The target is the bacterial type I-F CRISPR-associated endoribonuclease Cas6/Csy4: MTTHYLDIHLLRDPEFGQPQLLGALISKLHRALVQQENTLIGISFPEHIDAPASRRTLGSLLRLHGHPAALGELMSMNWLRGMRDHVEYGPIAQAPADAQHRVVQRRQFKTNAARLRRRRMHRHGETIDEAQTAIPDTVEQRPHLPYVQLRSSSTGQPFCLFIEHGLPTQEAHQGNFNTYGLSASATIPWF

The starting design is a 65-residue minibinder: PAITIERAERRGDGWVLYYVQGRAISRERLAEFFDAAAELGRFLIELDPESVRRRFNRLARIHLD

Here is the predicted structure of the unmutated complex.
């Protein structure tokens, strides 16, 4: 159960921007959760912006959600080593009893011009030249979600972790979180 | 420290880093650091090599310690 939370604030740094520091923070969290085989910590970004009229960002506040024992075990690891001068974090605190609930999940986007052109060639019998004329490289769409850039620990490949905060609901849904603290179904208290 | 950057050398629109490794580090963690260094380095091309070296050593502590 995600009854408690701990806030980690990224501090401003004249030499590193928020995206670089957040990427490092999320990578450290991921490695810690993998090492513990921990499925009991969810995350959220209370300061995220994904509105069309604004620059998208996850913000500078990472909120960890979990039971006090799970949060305590995570924080007993020295997983913030190397960036303690770049963060401040508070105590484990109880989430408000009247909080709403959201699913915070990864979204993946695989649309690219080459893949769309291959589909036209299969569906419509077009040559590659005809498909390229119909779907130029400029047709690629960018997701509107905020993200962090990471590198997969299992494949070594770089990727973007796009993060969506689902609509608030009144009821919590229990479940496990992955090793990034994300879930397609388990909720975290939103406040 | 996990690595120490001893010299940064300007190359095109980026940087080549010469470093020593103080302990075992997985290839994936090193690649993560070098990806971050390459991205940051594009914004550092006008700085002197010593200033760049110091920044990359700070970045290495963040990623690898």
């Amino acid at each position: 159960m995600t009854t408690h939370y701990l806030d980690i604030h990224l501090l401003r740094d004249p030499e590193f921007g928020q995206p670089q520091l957040l990427g490092a923070l999320i990578s450290k969290l991921h490695r810690a959760l993998v090492q513990q085989e921990n499925t009991l910590i969810g995350i959220s970004f209370p300061e995220h912006i994904d509105a069309p009229a604004s620059r998208r960002t996850l913000g500078s506040l990472l909120r960890l959600h979990g039971h006090p024992a799970a949060l305590g075990e995570l924080m007993s690891m020295n997983w913030l080593r190397g960036m303690r001068d770049h963060v401040e974090y508070g105590p484990i605190a109880q989430a408000p009893a009247d909080a709403q609930h959201r699913v915070v999940q990864r979204r993946q986007f695989k649309t690219n011009a080459a893949r769309l052109r291959r589909r036209r060639m299969h569906r419509h019998g077009e040559t590659i030249d005809e498909a390229q004329t119909a779907i130029p490289d400029t047709v690629e769409q960018r997701p509107h979600l905020p993200y962090v850039q990471l590198r997969s620990s299992s494949t070594g490949q770089p990727f973007c972790l796009f993060i969506e905060h689902g609509l608030p609901t009144q009821e919590a849904h229990q479940g496990n979180f992955n090793t990034y603290g994300l879930s397609a179904s388990a909720t975290i208290p939103w406040f | 420290p996990a690595i120490t950057i001893e010299r940064a050398e300007r190359r095109g629109d980026g940087w080549v880093l010469y470093y020593v490794q103080g302990r075992a580090i997985s290839r994936e963690r090193l690649a993560e650091f070098f990806d971050a260094a390459a991205e940051l380095g594009r914004f550092l091309i006008e700085l002197d090599p010593e200033s760049v070296r110091r920044r990359f050593n700070r970045l290495a502590r963040i990623h690898l310690d």

The site has two main parts. In one, target R31 and R151 offer positive charges near the small G23, A24 and S27, and the binder's first helix meets them with R29, A31, E32 and D35. In the other, a target loop presents aromatic F16 beside acidic D13 and E15, facing mostly the binder's second helix.

All structures and binding outcomes here are computed rather than measured. Each variant is made from the baseline, meaning the best design so far, and compared with it. Changes are always in the binder, and target residues are marked as such.

The first variant is D35W+H63V. In the first helix, D35 forms a salt bridge with target R151, while H63 in the second rests against target A24. The model's output is severely impaired binding, so the starting design remains the baseline. The variant cannot be placed reliably on the target. Losing the charge pair may contribute, but this variant alone cannot separate the two changes.

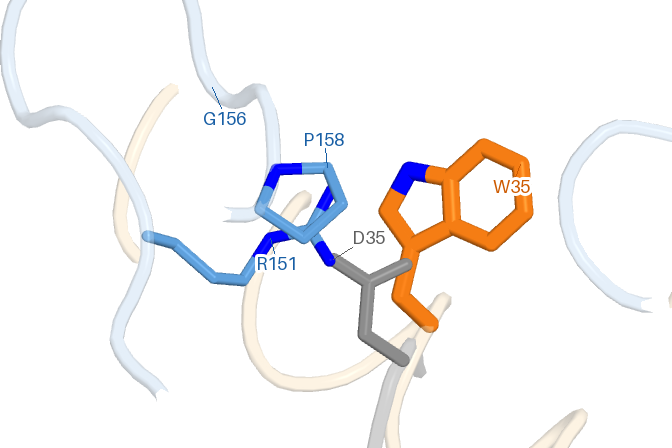
D35W near target R151, G156 and P158, with the old side chain gray, the new one orange and target residues blue. Throughout, dashed lines are the polar contacts of just the one model drawn; the text goes by what most predictions agree on, which may be fewer bonds.

E32R reverses the charge of a first-helix glutamate that hydrogen-bonds to target S27 and pairs with target R31. In the prediction, it appears to compromise binding and is dropped. The arginine lies against target G23 and hydrogen-bonds to the backbone of target G23 and Q149. These contacts probably fail to offset the cost of a positive charge near two target arginines.

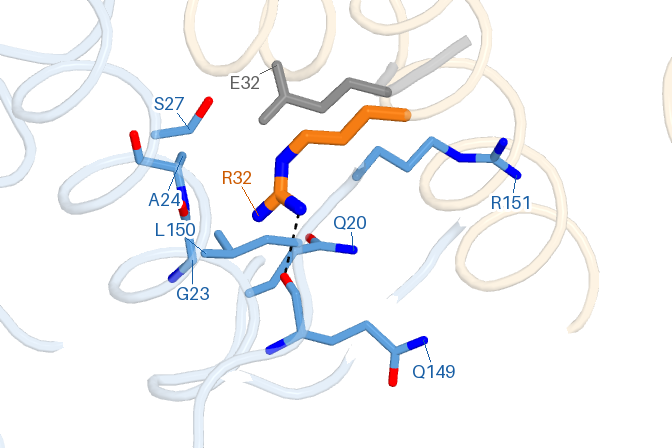
E32R with target G23, S27, Q149 and R151.

L40G removes a first-helix side chain that touches target F16. Think of it as a predicted downgrade, which leaves the baseline in place. Glycine makes no lasting contact with the target. The likely costs are less nonpolar cover for the aromatic ring and a more flexible helix.

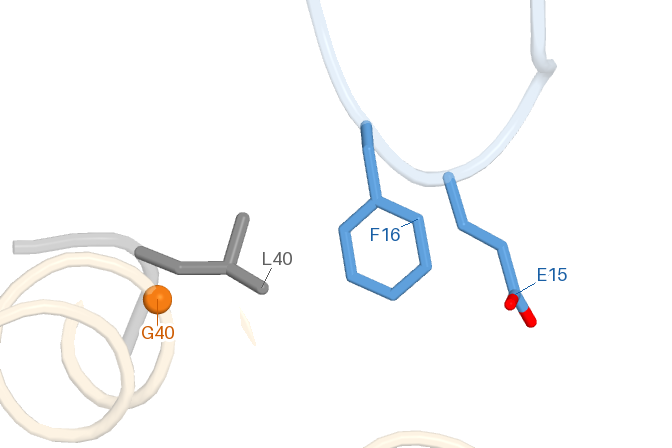
L40G beside target E15 and F16.

I62N+D65R alters the binder's C-terminal end. I62 sits against target F16 and H86 and has a backbone hydrogen bond with target K28, while loop residue D65 has one with target R81. Compared with the baseline, the pair is predicted to reduce affinity sharply and is discarded. No dependable binding arrangement emerges. Polar asparagine may suit the aromatic patch poorly, though the charge reversal could also matter.

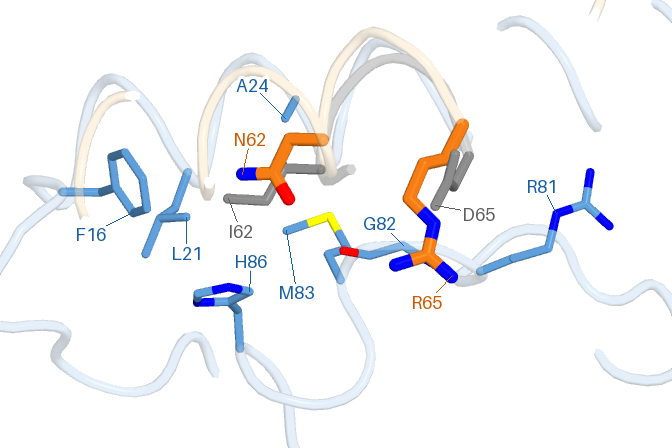
I62N+D65R laid onto the earlier design's pose, with target F16, R81 and H86.

R29L+E32F+D65I makes three charged positions nonpolar. R29 lies against the like-charged target R31, E32 bonds to target S27 and R31, and D65 meets target R81. Given these changes, the model expects greatly diminished binding, and the baseline stands. The binder's position is uncertain, so contacts cannot show which change is responsible.

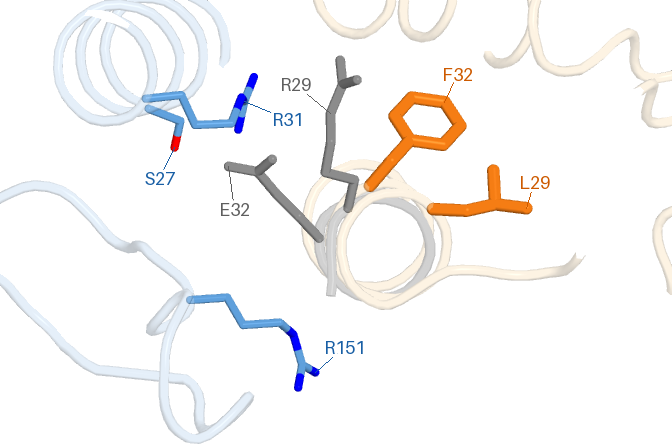
R29L+E32F laid onto the earlier design's pose, with target S27, R31 and R151.

L59A+R61K shortens two second-helix side chains: L59 presses on target F16, and R61 only grazes target K28 and G82. Under this pair, predicted affinity goes down steeply, and the variant is set aside. The model finds no convincing complex. Alanine plausibly leaves a gap beside the target's ring, but its effect is not isolated.

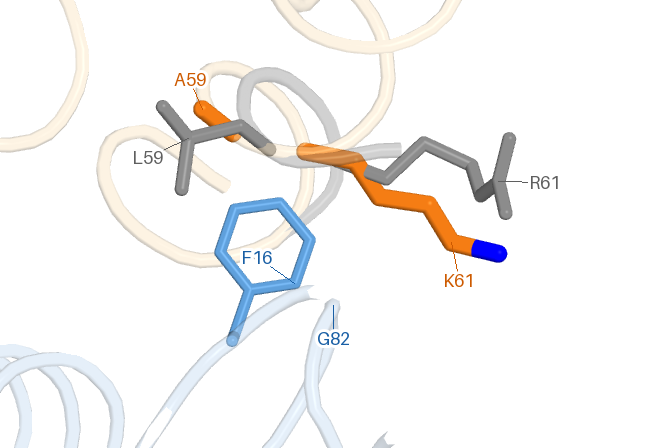
L59A+R61K with target F16 and G82.

E32Q removes the charge from the glutamate that bonds to target S27 and R31, while keeping its shape. The model reports essentially unaltered binding, and the baseline keeps E32. Glutamine hydrogen-bonds to both of the same target residues, which suggests that the salt bridge is dispensable when other contacts replace it.

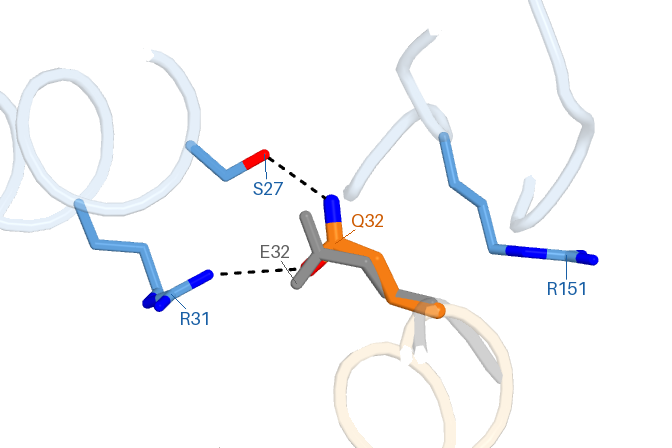
E32Q with target S27, R31 and R151.

A60L enlarges a second-helix residue that has no persistent target contact. As modelled, it appears neutral and is not adopted. Leucine does not engage the target either. Elsewhere, binder R54 gains a salt bridge with target E15 and binder L40 loses touch with target F16, among other shifts that may roughly cancel.

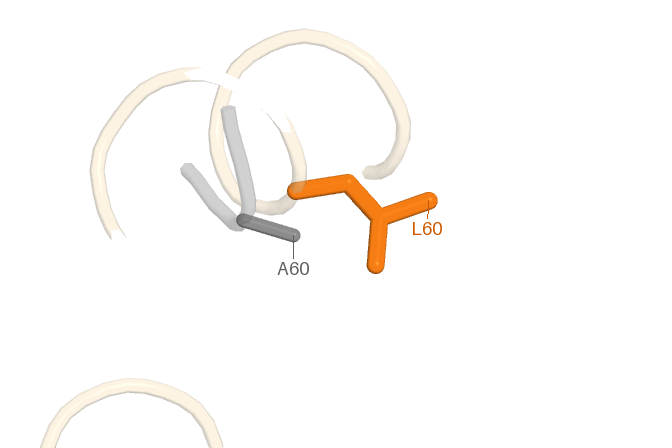
A60L, with no target residue close enough to draw.

D35W, now on its own, replaces the aspartate paired with target R151. Read it as a downgrade to predicted binding, so D35 stays. The complex is too uncertain to assign tryptophan any contacts, but the result suggests that this target arginine prefers a compact acidic partner here. The loss is smaller than with D35W+H63V, implying that H63V adds harm in that pair.

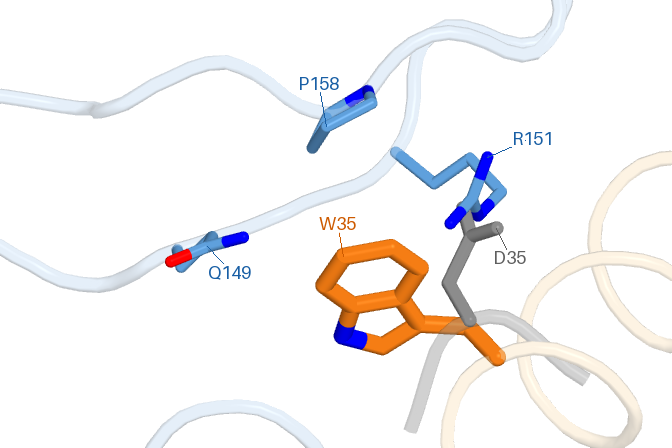
D35W with target Q149, R151 and P158.

R58H+L59M+R61Y reworks the second helix. R58 forms salt bridges with target D13 and E15 and joins L59 against target F16, while R61 skims target K28 and G82. Relative to the baseline, the variant is predicted to weaken affinity greatly and is rejected. It has no reliable placement. Histidine, shorter and mostly uncharged, is unlikely to keep both bridges, although any of the changes could contribute.

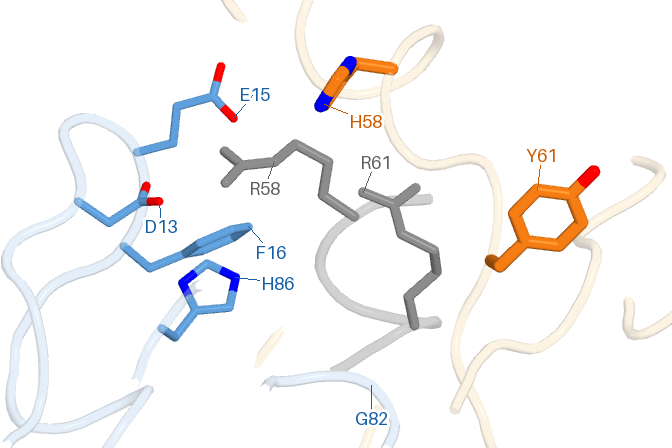
R58H+R61Y laid onto the earlier design's pose, with target D13, E15, F16, G82 and H86.

A31E+E32W+D65E changes an alanine touching target R151, the glutamate bonded to target S27 and R31, and the aspartate at target R81. With these changes, the model expects much poorer binding, and none is kept. No trustworthy interface is available to explain it. Crowding from two larger neighbors near target R151 is one possibility.

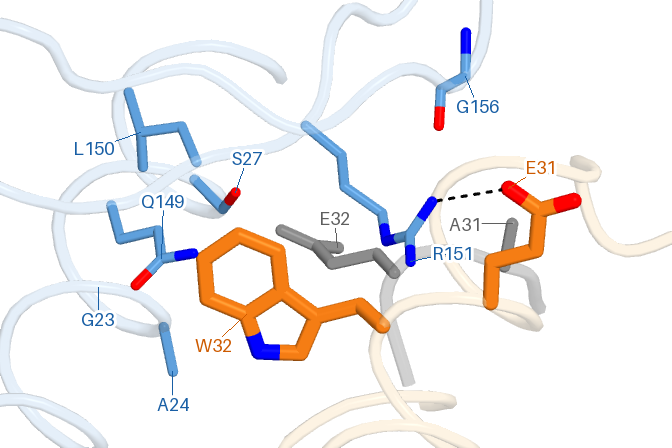
A31E+E32W with target G23, S27, L150 and R151.

L59P replaces the second-helix leucine that leans on target F16. Under this change, computed affinity falls far, and leucine stays. The model cannot settle on a bound position. Proline lacks the backbone amide hydrogen a helix relies on, so it probably distorts this segment as well as removing leucine's nonpolar contact.

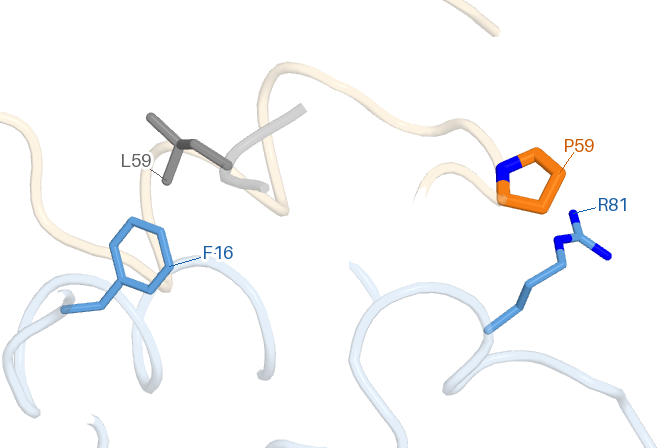
L59P laid onto the earlier design's pose, with target F16 and R81.

R27E+R55I replaces two arginines. R27 in the first helix has no consistent target contact, and R55 in the second forms a salt bridge with target E15. The model returns improved binding, and this variant becomes the baseline.

I55 lies against target E15 and F16, while binder R54 takes over the bridge to target E15. Binder E27 stays off the interface, and E32 loses its hydrogen bond to target S27. Extra nonpolar cover on the ring, with the charge pairing preserved, is a plausible reason for the gain. E27 could also help through overall charge or helix stability.

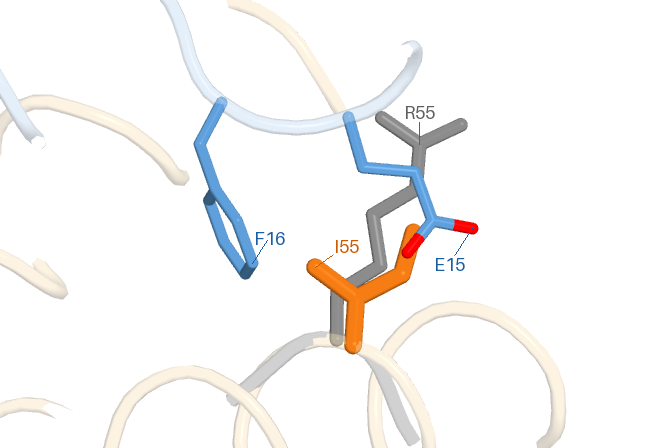
R55I with target E15 and F16.

R61K keeps the positive charge at a position that now only brushes target G82. By the model's account, it appears to boost binding, and it joins the baseline. Lysine makes fuller contact with target G82, perhaps because its slimmer tip fits more easily against the loop. This points toward L59A as the trouble in L59A+R61K, although the baseline has since changed.

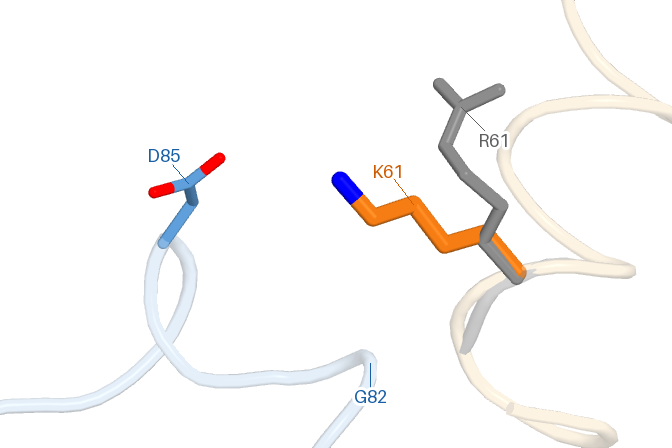
R61K with target G82 and D85.

E28D+E32F+E39Q changes three first-helix glutamates. In the current baseline, E28 touches target S153, E32 pairs with target R31, and E39 has no regular partner on the target. Think of the set as a predicted upgrade, with all three changes carried forward.

D28 keeps the contact with target S153, and Q39 lightly touches target Q20 and Q149. F32 trades the salt bridge for contact across target G23, S27, L150 and R151. A flat ring probably suits this surface of small residues and nonpolar carbon, though no variant isolates its contribution. E32F also appears in R29L+E32F+D65I, so its companions or the baseline evidently matter.

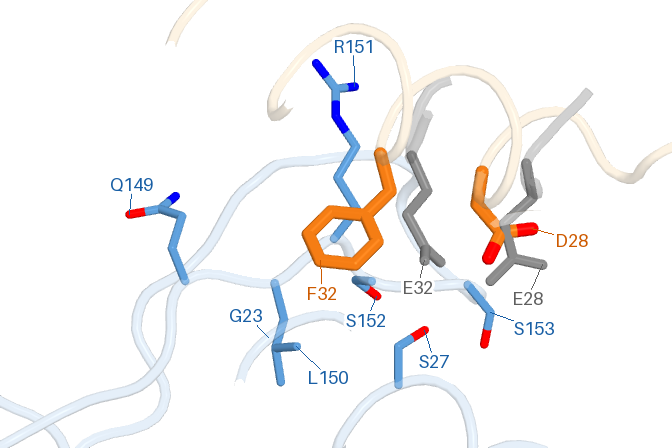
E28D+E32F with target G23, S27, L150, R151 and S153.

D28L+F32V+L59V alters the aspartate at target S153, the ring spanning target G23, S27, L150 and R151, and the leucine on target F16. Under these changes, expected affinity drops sharply, and the baseline is retained. The bound geometry is unresolved. Valine is shorter than either residue it replaces and less suited to helices, so both patches may loosen, but the individual effects are unknown.

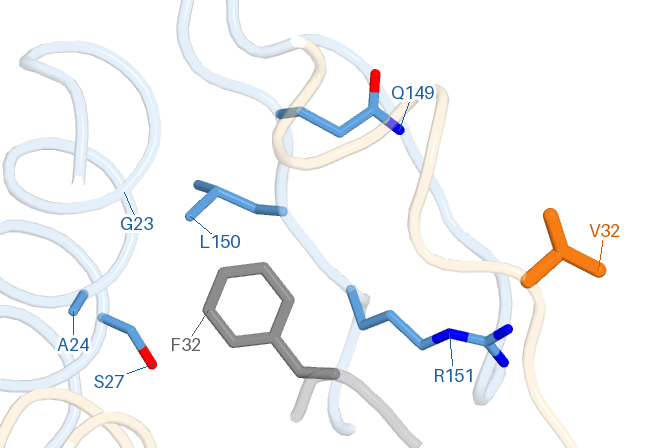
F32V laid onto the earlier design's pose, with target G23, S27, L150 and R151.

The best design overall carries R27E+E28D+E32F+E39Q+R55I+R61K. It is predicted to bind far better than the start, with a confidently modelled interface.

Its sequence is: PAITIERAERRGDGWVLYYVQGRAISEDRLAFFFDAAAQLGRFLIELDPESVRRIFNRLAKIHLD

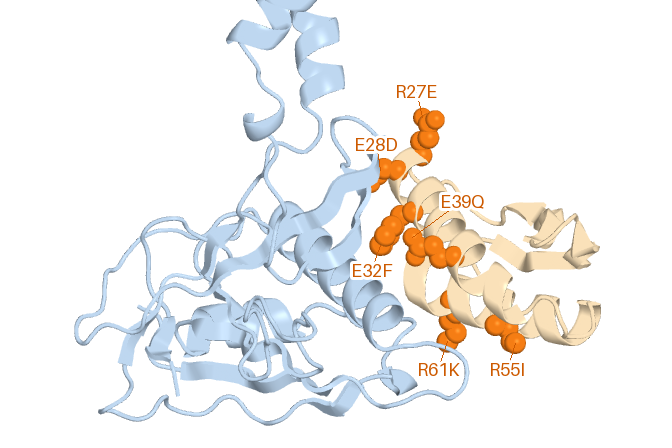
The whole final complex, with the target pale blue, the binder pale orange and side chains that differ from the start as orange spheres.

The predictions favor a binder that surrounds target F16 with sizeable nonpolar side chains, here L40, I55, L59 and I62. Beside that cluster, binder R58 pairs with target D13 and E15, and R54 also pairs with target E15. On the first helix, they favor an acid at binder position 35 for target R151. Position 32 tolerates glutamine and, together with D28 and Q39, does best with phenylalanine. Lysine is preferred to arginine at binder position 61, against target G82. The best design also keeps H63 on target A24 and D65 at target R81.

The predictions disfavor glycine at binder position 40, proline at 59, arginine at 32 and tryptophan at 35. Every variant that replaces L59 fares much worse in the model. So do those replacing R58, I62, H63 or D65, although these are changed only in combinations, which leaves their individual importance less certain.